# Side-chain swaps in a nanobody designed against a DUF2249 protein

The starting design was a 112-residue nanobody, modelled against helical surfaces and an adjoining loop of a DUF2249 domain-containing protein from Pseudomonadota.

Target sequence: MPSHELDLRHLEAPEPMVRALDAANRLAPGGAVAIVAPRLPRPLLMELAHMGFDAEPEEAQADGSVRVVIRRPDDAETAA

Starting nanobody: EVQLVESGGGLVQAGGSLRLSCVASGISLRNAVMAWYRQPPGNERDWVATILSLGTEYADSVKGRFTVSRDNAKNTLYLQMNSLEPEDTATYYCWDVLRKIWGQGTLVTVSS

A model of the two together, with the target as the first chain:
Amino acid sequence: MPSHELDLRHLEAPEPMVRALDAANRLAPGGAVAIVAPRLPRPLLMELAHMGFDAEPEEAQADGSVRVVIRRPDDAETAA
Amino acid sequence: EVQLVESGGGLVQAGGSLRLSCVASGISLRNAVMAWYRQPPGNERDWVATILSLGTEYADSVKGRFTVSRDNAKNTLYLQMNSLEPEDTATYYCWDVLRKIWGQGTLVTVSS
Repeated sequence: MPSHELDLRHLEAPEPMVRALDAANRLAPGGAVAIVAPRLPRPLLMELAHMGFDAEPEEAQADGSVRVVIRRPDDAETAA
Repeated sequence: EVQLVESGGGLVQAGGSLRLSCVASGISLRNAVMAWYRQPPGNERDWVATILSLGTEYADSVKGRFTVSRDNAKNTLYLQMNSLEPEDTATYYCWDVLRKIWGQGTLVTVSS
């Protein structure tokens, strides 16, 4: 379970994207953070994958929001 | 050091077009998440557009009129602005989202 969760549901564009990317970028190798987006954030998921993160959306909640767990792989071998 | 330098601003009639450039140095834009913001006179900076590695997002007020793109060979971000309106008058800034670095801005004035 990630150590913290960012609720992004109340933010207007571009803030959910900006905040989620910033949180992912701050992760230590092997770290994780959860976000809650107002709906399935396909552009964010694509960008996180391109950056090398695992981003696993959960089933949409009753209000249409989606919780996404973002994980940074351990990159000690790739930090060279 | 990282620098972002905008250019291409000027005076244009309503209905006209301009293309803004943002040249980056000290970083590669290839995988950078970049954005355009604008600051109308006497107002706060407003988001205009974001370019991701594989996609773009636009503020509703510019969607269909503005197009952001990048040229990785020239390390340059572009904003093509069409169908300009007086409310588009602003200083336009490029922004490196993750490094939190602003350019100096380029002024666009749209006359009626």

Residues are numbered sequentially along each chain, without an antibody numbering scheme. All structures and binding outcomes described here were predictions, with no affinity measurements behind them.

The nanobody's CDR2 lay across the target's M17, P43, M46, E47 and H50, using L52, S53, L54 and E57. In CDR1, N31 hydrogen-bonded to target H50, and V33 rested against target L21 and E47. In CDR3, V97 met target V18, L98 met target L21 and N25, and K100 formed a salt bridge with target D22, close to the like-charged R26. Framework residue W47 covered the target's loop at A13 and P14.

Each variant was built on the best design so far, called the baseline, and compared with it. Every swap was in the nanobody.

## 1. L52F and K100I

Compared with the baseline, the variant carrying L52F and K100I showed a large loss of predicted affinity. In CDR2, L52 had rested against target M17, P43 and E47, while K100 in CDR3 had paired with target D22. The variant could not be placed reliably on the target. Isoleucine cannot form a salt bridge and phenylalanine needs more room than leucine, but their effects could not be separated.

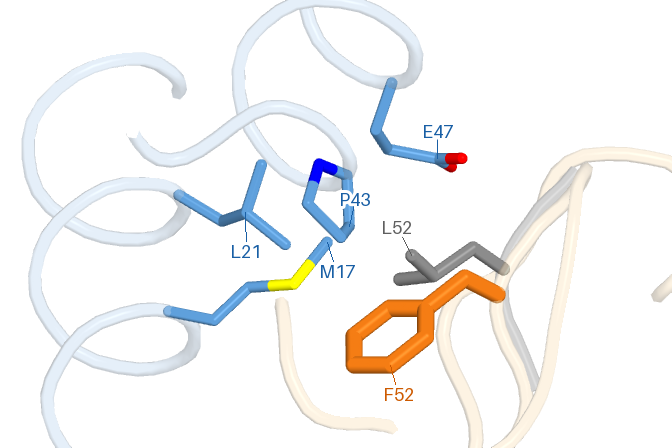
L52F beside target M17, L21, P43 and E47, with the old side chain in gray, the new one in orange and target residues in blue. Throughout, dashed lines are the polar contacts of just the one model drawn; a bond that most other predictions lack is treated as absent in the text.

## 2. E57Y

The E57Y variant looked like a step backward in predicted binding. Tyrosine at this CDR2 position lay against target P43, as glutamate had, but nanobody V33 lost contact with target E47. Aromatic rings often sit well on proline, yet here the ring apparently did not make up for the glutamate it displaced.

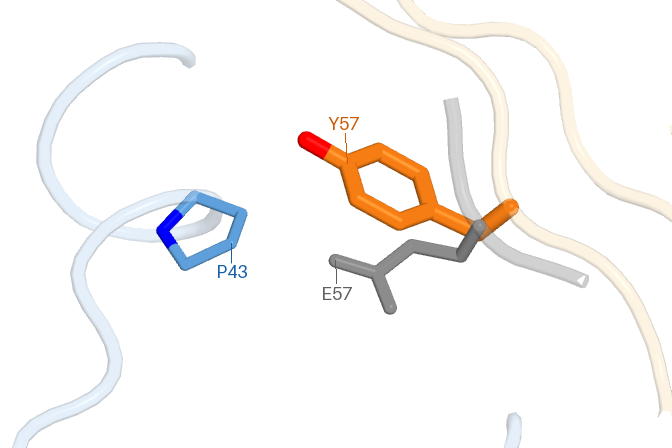
E57Y beside target P43.

## 3. L54Q and L98F

With L54Q and L98F, the nanobody was predicted to bind far less readily. L54 in CDR2 had touched target M46, and L98 in CDR3 had touched target L21 and N25. No dependable bound structure emerged. Either a polar amide beside methionine or a rigid ring against the helix could have been responsible.

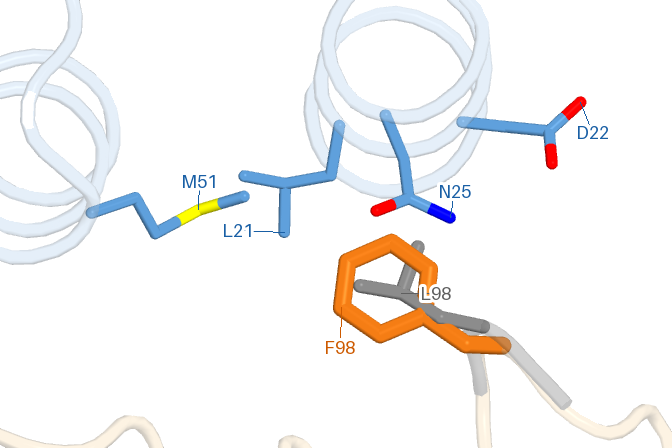
L98F with target L21, D22, N25 and M51.

## 4. E57A

E57A was expected to weaken binding. The short alanine no longer kept contact with target P43, although nanobody S53 gained a hydrogen bond to target H50. Since both a larger and a smaller residue had fared worse, glutamate may have contributed through its charge or shape, in a way the contacts did not reveal.

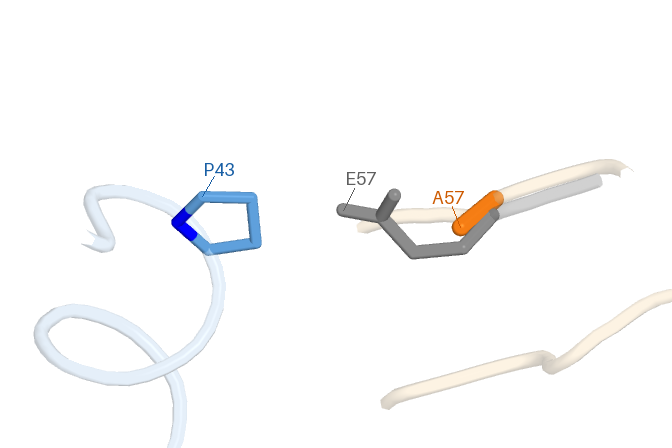
E57A near target P43.

## 5. N31T and T50P

For N31T with T50P, predicted binding was much lower. N31 in CDR1 had hydrogen-bonded to target H50, whereas the nanobody's T50 in CDR2 had only grazed target P14. The model found no convincing placement for the variant. Proline removes a backbone hydrogen-bond donor and might have distorted the base of CDR2, though the change at position 31 could also have mattered.

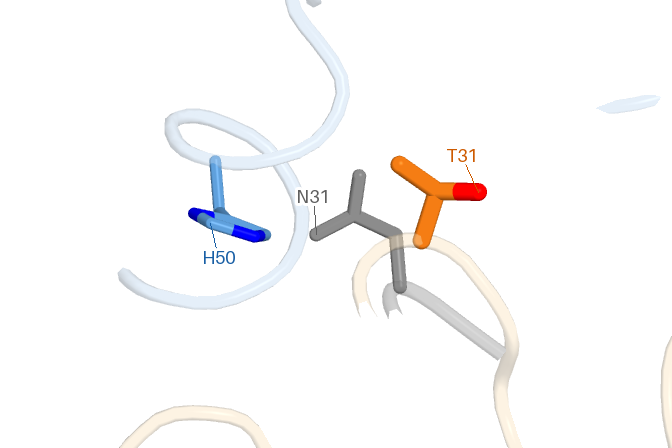
N31T beside target H50.

## 6. N31Y and L54F

Relative to the baseline, N31Y with L54F lost predicted affinity. Y31 still leaned on target H50 but lacked the asparagine's hydrogen bond. F54 kept target M46 and also reached H50, while nanobody L52 lost contact with target E47. Added aromatic surface around the histidine apparently did not compensate for what was lost.

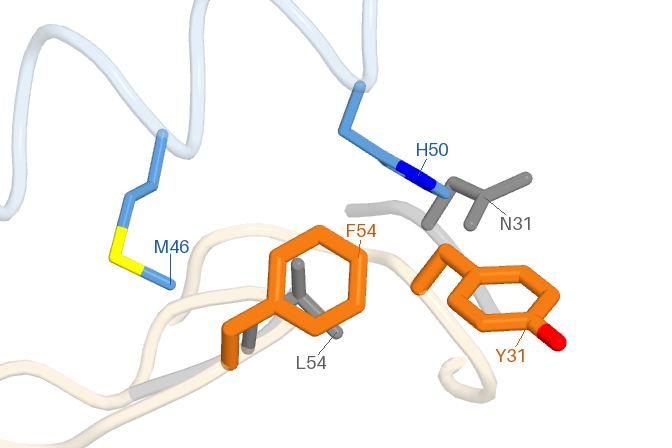
L54F and N31Y with target M46 and H50.

## 7. L98D

L98D looked like a long step backward in the predictions. The leucine's contacts with target L21 and N25 gave way to a complex too uncertain to interpret. This swap stood alone, so the loss belonged to position 98. Aspartate probably suited the site poorly because it offered a charge to hydrophobic L21, close to the target's acidic D22.

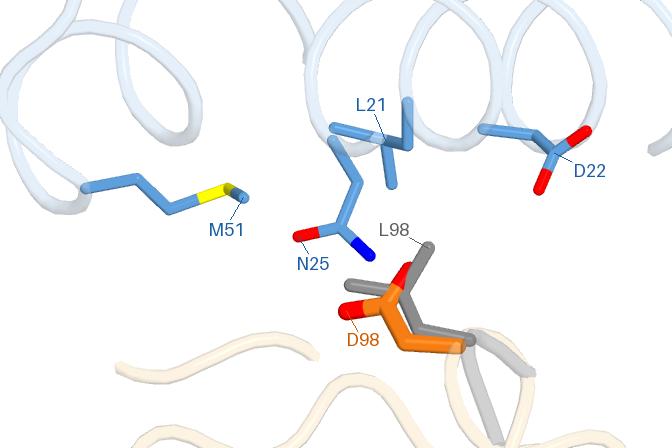
L98D laid onto the earlier design's pose, with target L21, D22, N25 and M51.

## 8. L52V

Carrying L52V, the nanobody was predicted to bind much less readily. Valine retained target E47 but lost M17 and P43, and a new hydrogen bond from nanobody S53 to target H50 did not offset this. Valine is hydrophobic but shorter than leucine, which suggested that position 52 needed enough reach to cover M17.

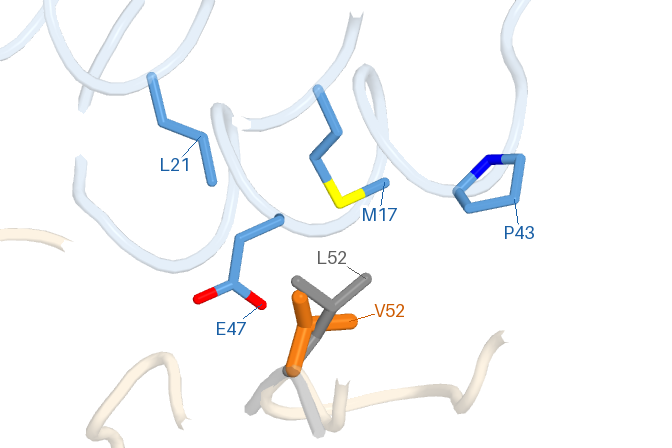
L52V with target M17, L21, P43 and E47.

## 9. N31Y and L98I

N31Y with L98I was expected to weaken binding greatly. Y31 again touched target H50 without a hydrogen bond. I98 kept target L21 but exchanged N25 for M51; elsewhere, nanobody W95 met target V18 and nanobody V33 left target L21. Isoleucine branches closer to the backbone than leucine and may have shifted the packing, although the tyrosine's share remained unknown.

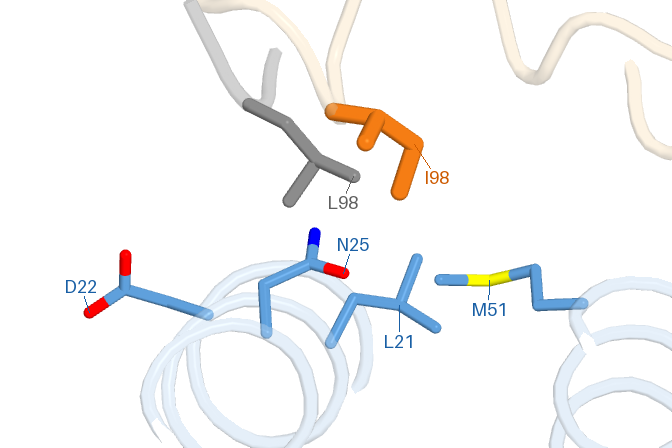
L98I with target L21, D22, N25 and M51.

## 10. N31R and L52V

For N31R with L52V, computed binding was far lower. The variant had no trustworthy position on the target, where N31 had bonded to H50 and L52 had covered M17, P43 and E47. L52V alone had already caused a large predicted loss, so the result showed only that arginine did not rescue it.

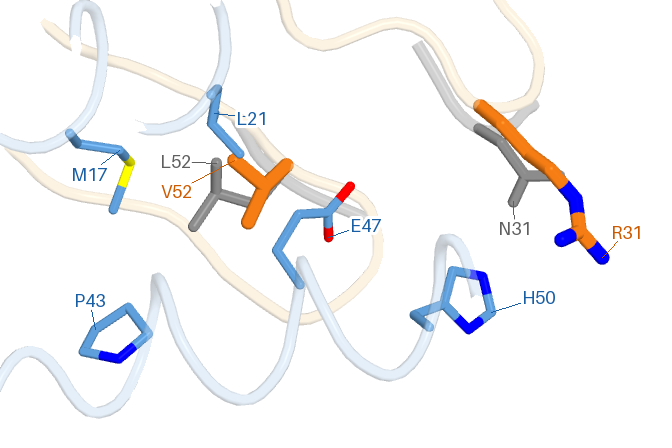
L52V and N31R with target M17, L21, P43, E47 and H50.

## 11. L54E and L98F

Against the baseline, L54E with L98F showed a steep fall in predicted affinity. The leucines had met target M46 and target L21 and N25, respectively, and the new complex could not be modelled with confidence. Both variants containing L98F had now fared badly, but each had also put a polar residue at position 54, so neither isolated the phenylalanine.

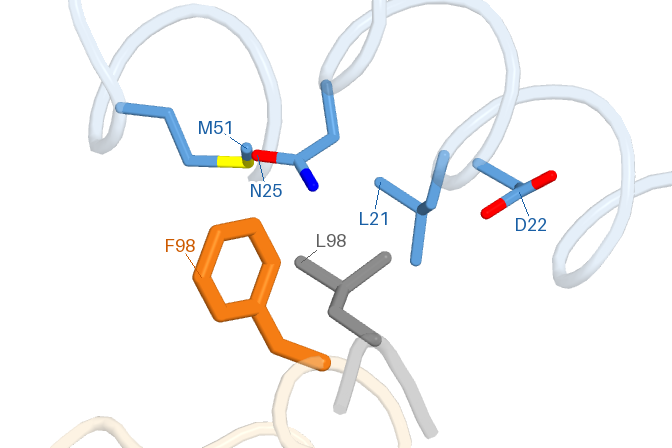
L98F shown against target L21, D22, N25 and M51.

## 12. L52Q

The L52Q variant looked like a major setback for predicted binding. Glutamine still reached target M17 and hydrogen-bonded to the backbone of target P43, but it lost the leucine's packing against P43 and E47. Reach alone therefore seemed insufficient, and the site appeared to value a broad nonpolar surface over an extra hydrogen bond.

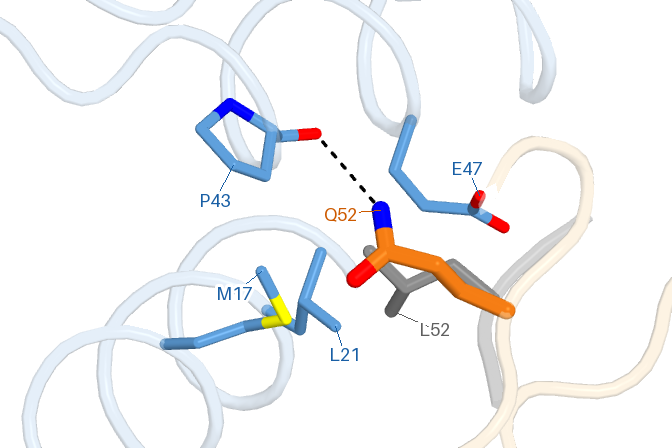
L52Q with target M17, L21, P43 and E47.

## 13. E57Y and L98T

With E57Y and L98T, the nanobody was predicted to bind far less readily. The earlier contacts, E57 with target P43 and L98 with target L21 and N25, could not be assessed because the placement was unreliable. E57Y alone had cost less, suggesting that the small, polar threonine added to the loss by covering L21 poorly.

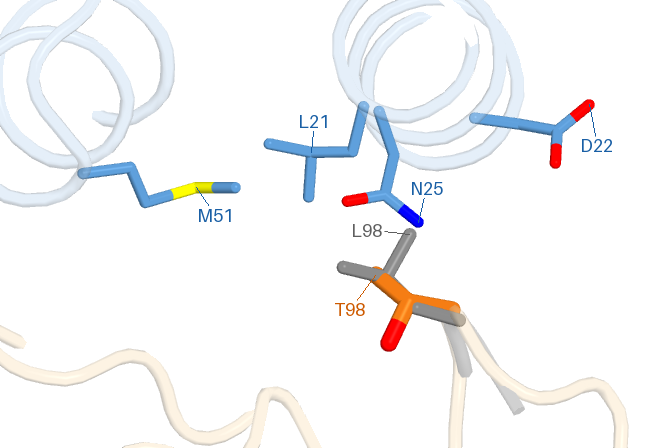
L98T with target L21, D22, N25 and M51.

## 14. L52K and K100R

L52K with K100R was expected to weaken binding severely, and no credible bound arrangement was obtained. Arginine preserved the charge that had paired with target D22, whereas lysine brought a new charge to the leucine's site among target M17, P43 and E47. Lysine seemed the likelier cause, given the glutamine result, but it was not tested alone.

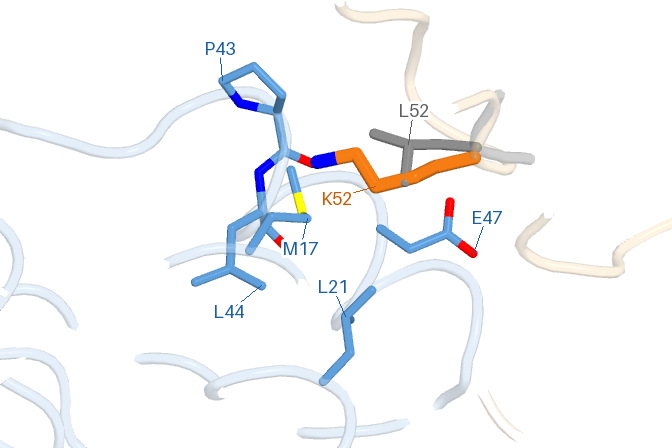
L52K laid onto the earlier design's pose, with target M17, L21, P43, L44 and E47.

## 15. S53I

For S53I, predicted binding was higher, and this variant became the baseline. Isoleucine gave up the serine's side-chain hydrogen bond to target E47 but kept the backbone bond and the contact with target H50. The backbones of nanobody L54 and G55 now also bonded to E47, and L54 packed against it. In CDR1, N31 lost its bond to H50 and V33 left E47. The branched side chain may have settled CDR2 into a shape that cradled the carboxylate with backbone amides.

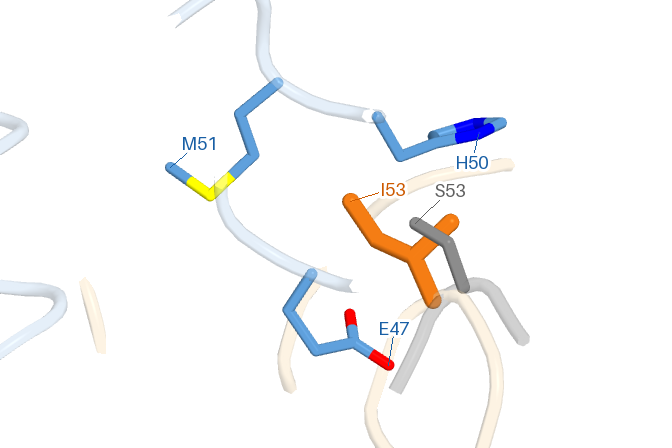
S53I with target E47, H50 and M51.

## 16. I53G and L54H

Compared with the new baseline, I53G with L54H showed a large loss of predicted affinity. G53 kept its backbone bond to target E47 but no longer touched H50. H54 lay against target M46 and H50, yet lost both its packing and its backbone bond with E47, and nanobody G55 lost its bond too. The cradle had largely opened, perhaps through glycine's flexibility, histidine's shape or both.

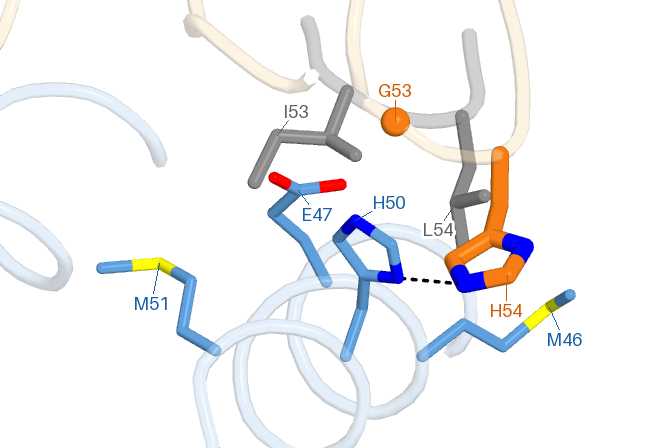
L54H and I53G with target M46, E47, H50 and M51.

## 17. L54V and G55S

L54V with G55S looked like an improvement in predicted binding, and both swaps were carried forward. Valine preserved the leucine's contacts with target M46, E47 and H50, including the backbone bond to E47. Serine kept the glycine's backbone bond to E47 and added one from its side chain. That hydroxyl offered a plausible explanation, though the two swaps were never separated.

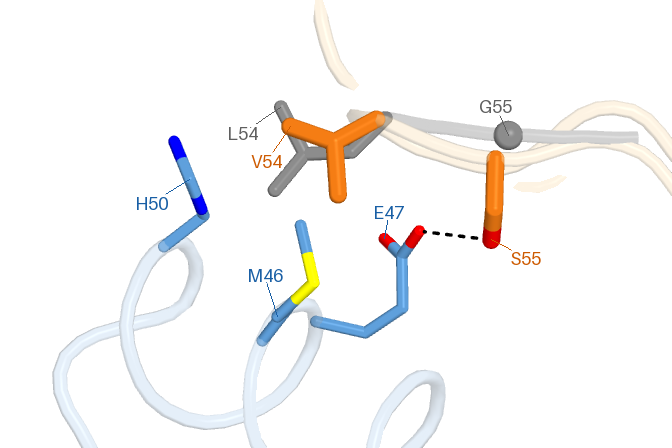
L54V and G55S with target M46, E47 and H50.

## 18. L52Y and R99K

Carrying L52Y and R99K, the nanobody was predicted to bind more readily, and both swaps entered the baseline. L52 had by then touched target M17 and E47; tyrosine kept these and extended to target L21, which nanobody V33 ceased to touch. Neither arginine nor lysine at CDR3 position 99 held a lasting target contact. The broad ring was thus the likelier contributor, without being isolated. The earlier phenylalanine result was no contradiction, since it had included K100I and a different CDR2.

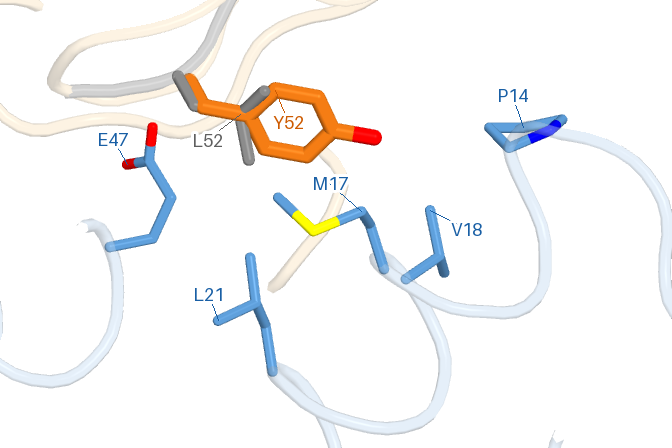
L52Y with target P14, M17, V18, L21 and E47.

## 19. I53V and S55N

I53V with S55N was expected to leave binding about as it was, so the baseline was retained. Valine reproduced the isoleucine's backbone bond to target E47 and its contact with H50. Asparagine kept the serine's bonds to E47, packed against target P43 and E47, and bonded to the P43 backbone. These additions brought no evident net benefit, and the pair seemed simply another way to hold the same glutamate.

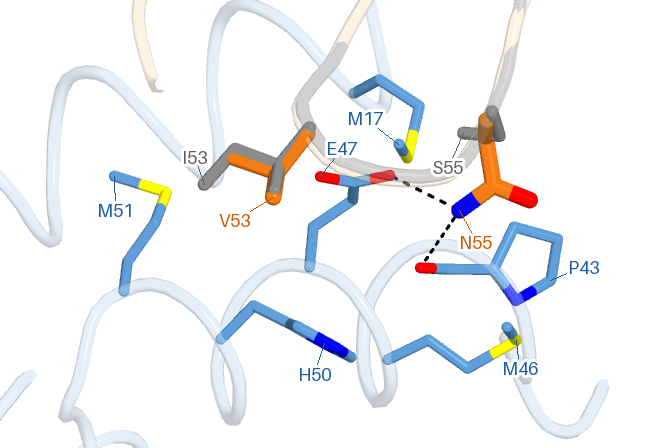
S55N and I53V with target M17, P43, M46, E47, H50 and M51.

## The final design and the target's preferences

The best design was variant 18, which combined L52Y, S53I, L54V, G55S and R99K. Its interface was modelled with confidence, and its predicted binding was far better than that of the starting design.

Final nanobody: EVQLVESGGGLVQAGGSLRLSCVASGISLRNAVMAWYRQPPGNERDWVATIYIVSTEYADSVKGRFTVSRDNAKNTLYLQMNSLEPEDTATYYCWDVLKKIWGQGTLVTVSS

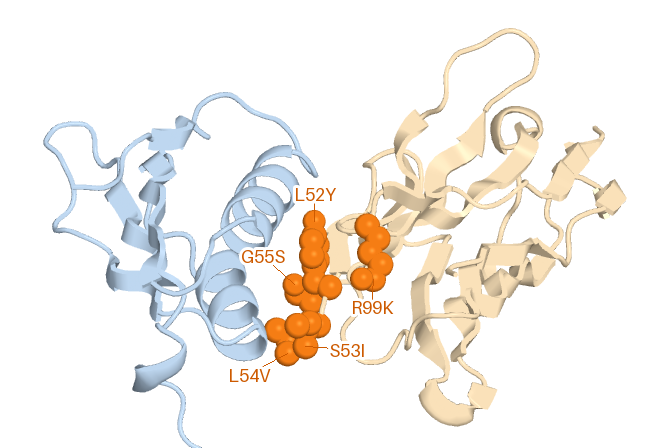
The whole final complex, with the target in pale blue, the nanobody in pale orange and side chains that differ from the start as orange spheres.

The predictions favored a CDR2 that surrounded target E47 with backbone hydrogen bonds from positions 53 to 55. This went with compact, branched hydrophobic residues at 53 and 54, against target H50 and M46, and a small hydrogen-bonding side chain at 55. At position 52 they favored a large, mostly nonpolar side chain covering target M17, with tyrosine also reaching L21.

Elsewhere, the favored design kept L98 against target L21, D22 and N25, and K100 paired with D22. It also kept V97 on target V18 and W47 on target A13 and P14, although neither was varied.

The predictions argued against short or strongly polar residues at 52, an acidic residue at 98, and alanine or tyrosine in place of E57. Other replacements of L98, and glycine at 53, appeared only in unfavorable pairs and warranted caution. Overall, this target appeared to want well-fitted hydrophobic cover over M17 and L21, beside a loop shaped to hold E47.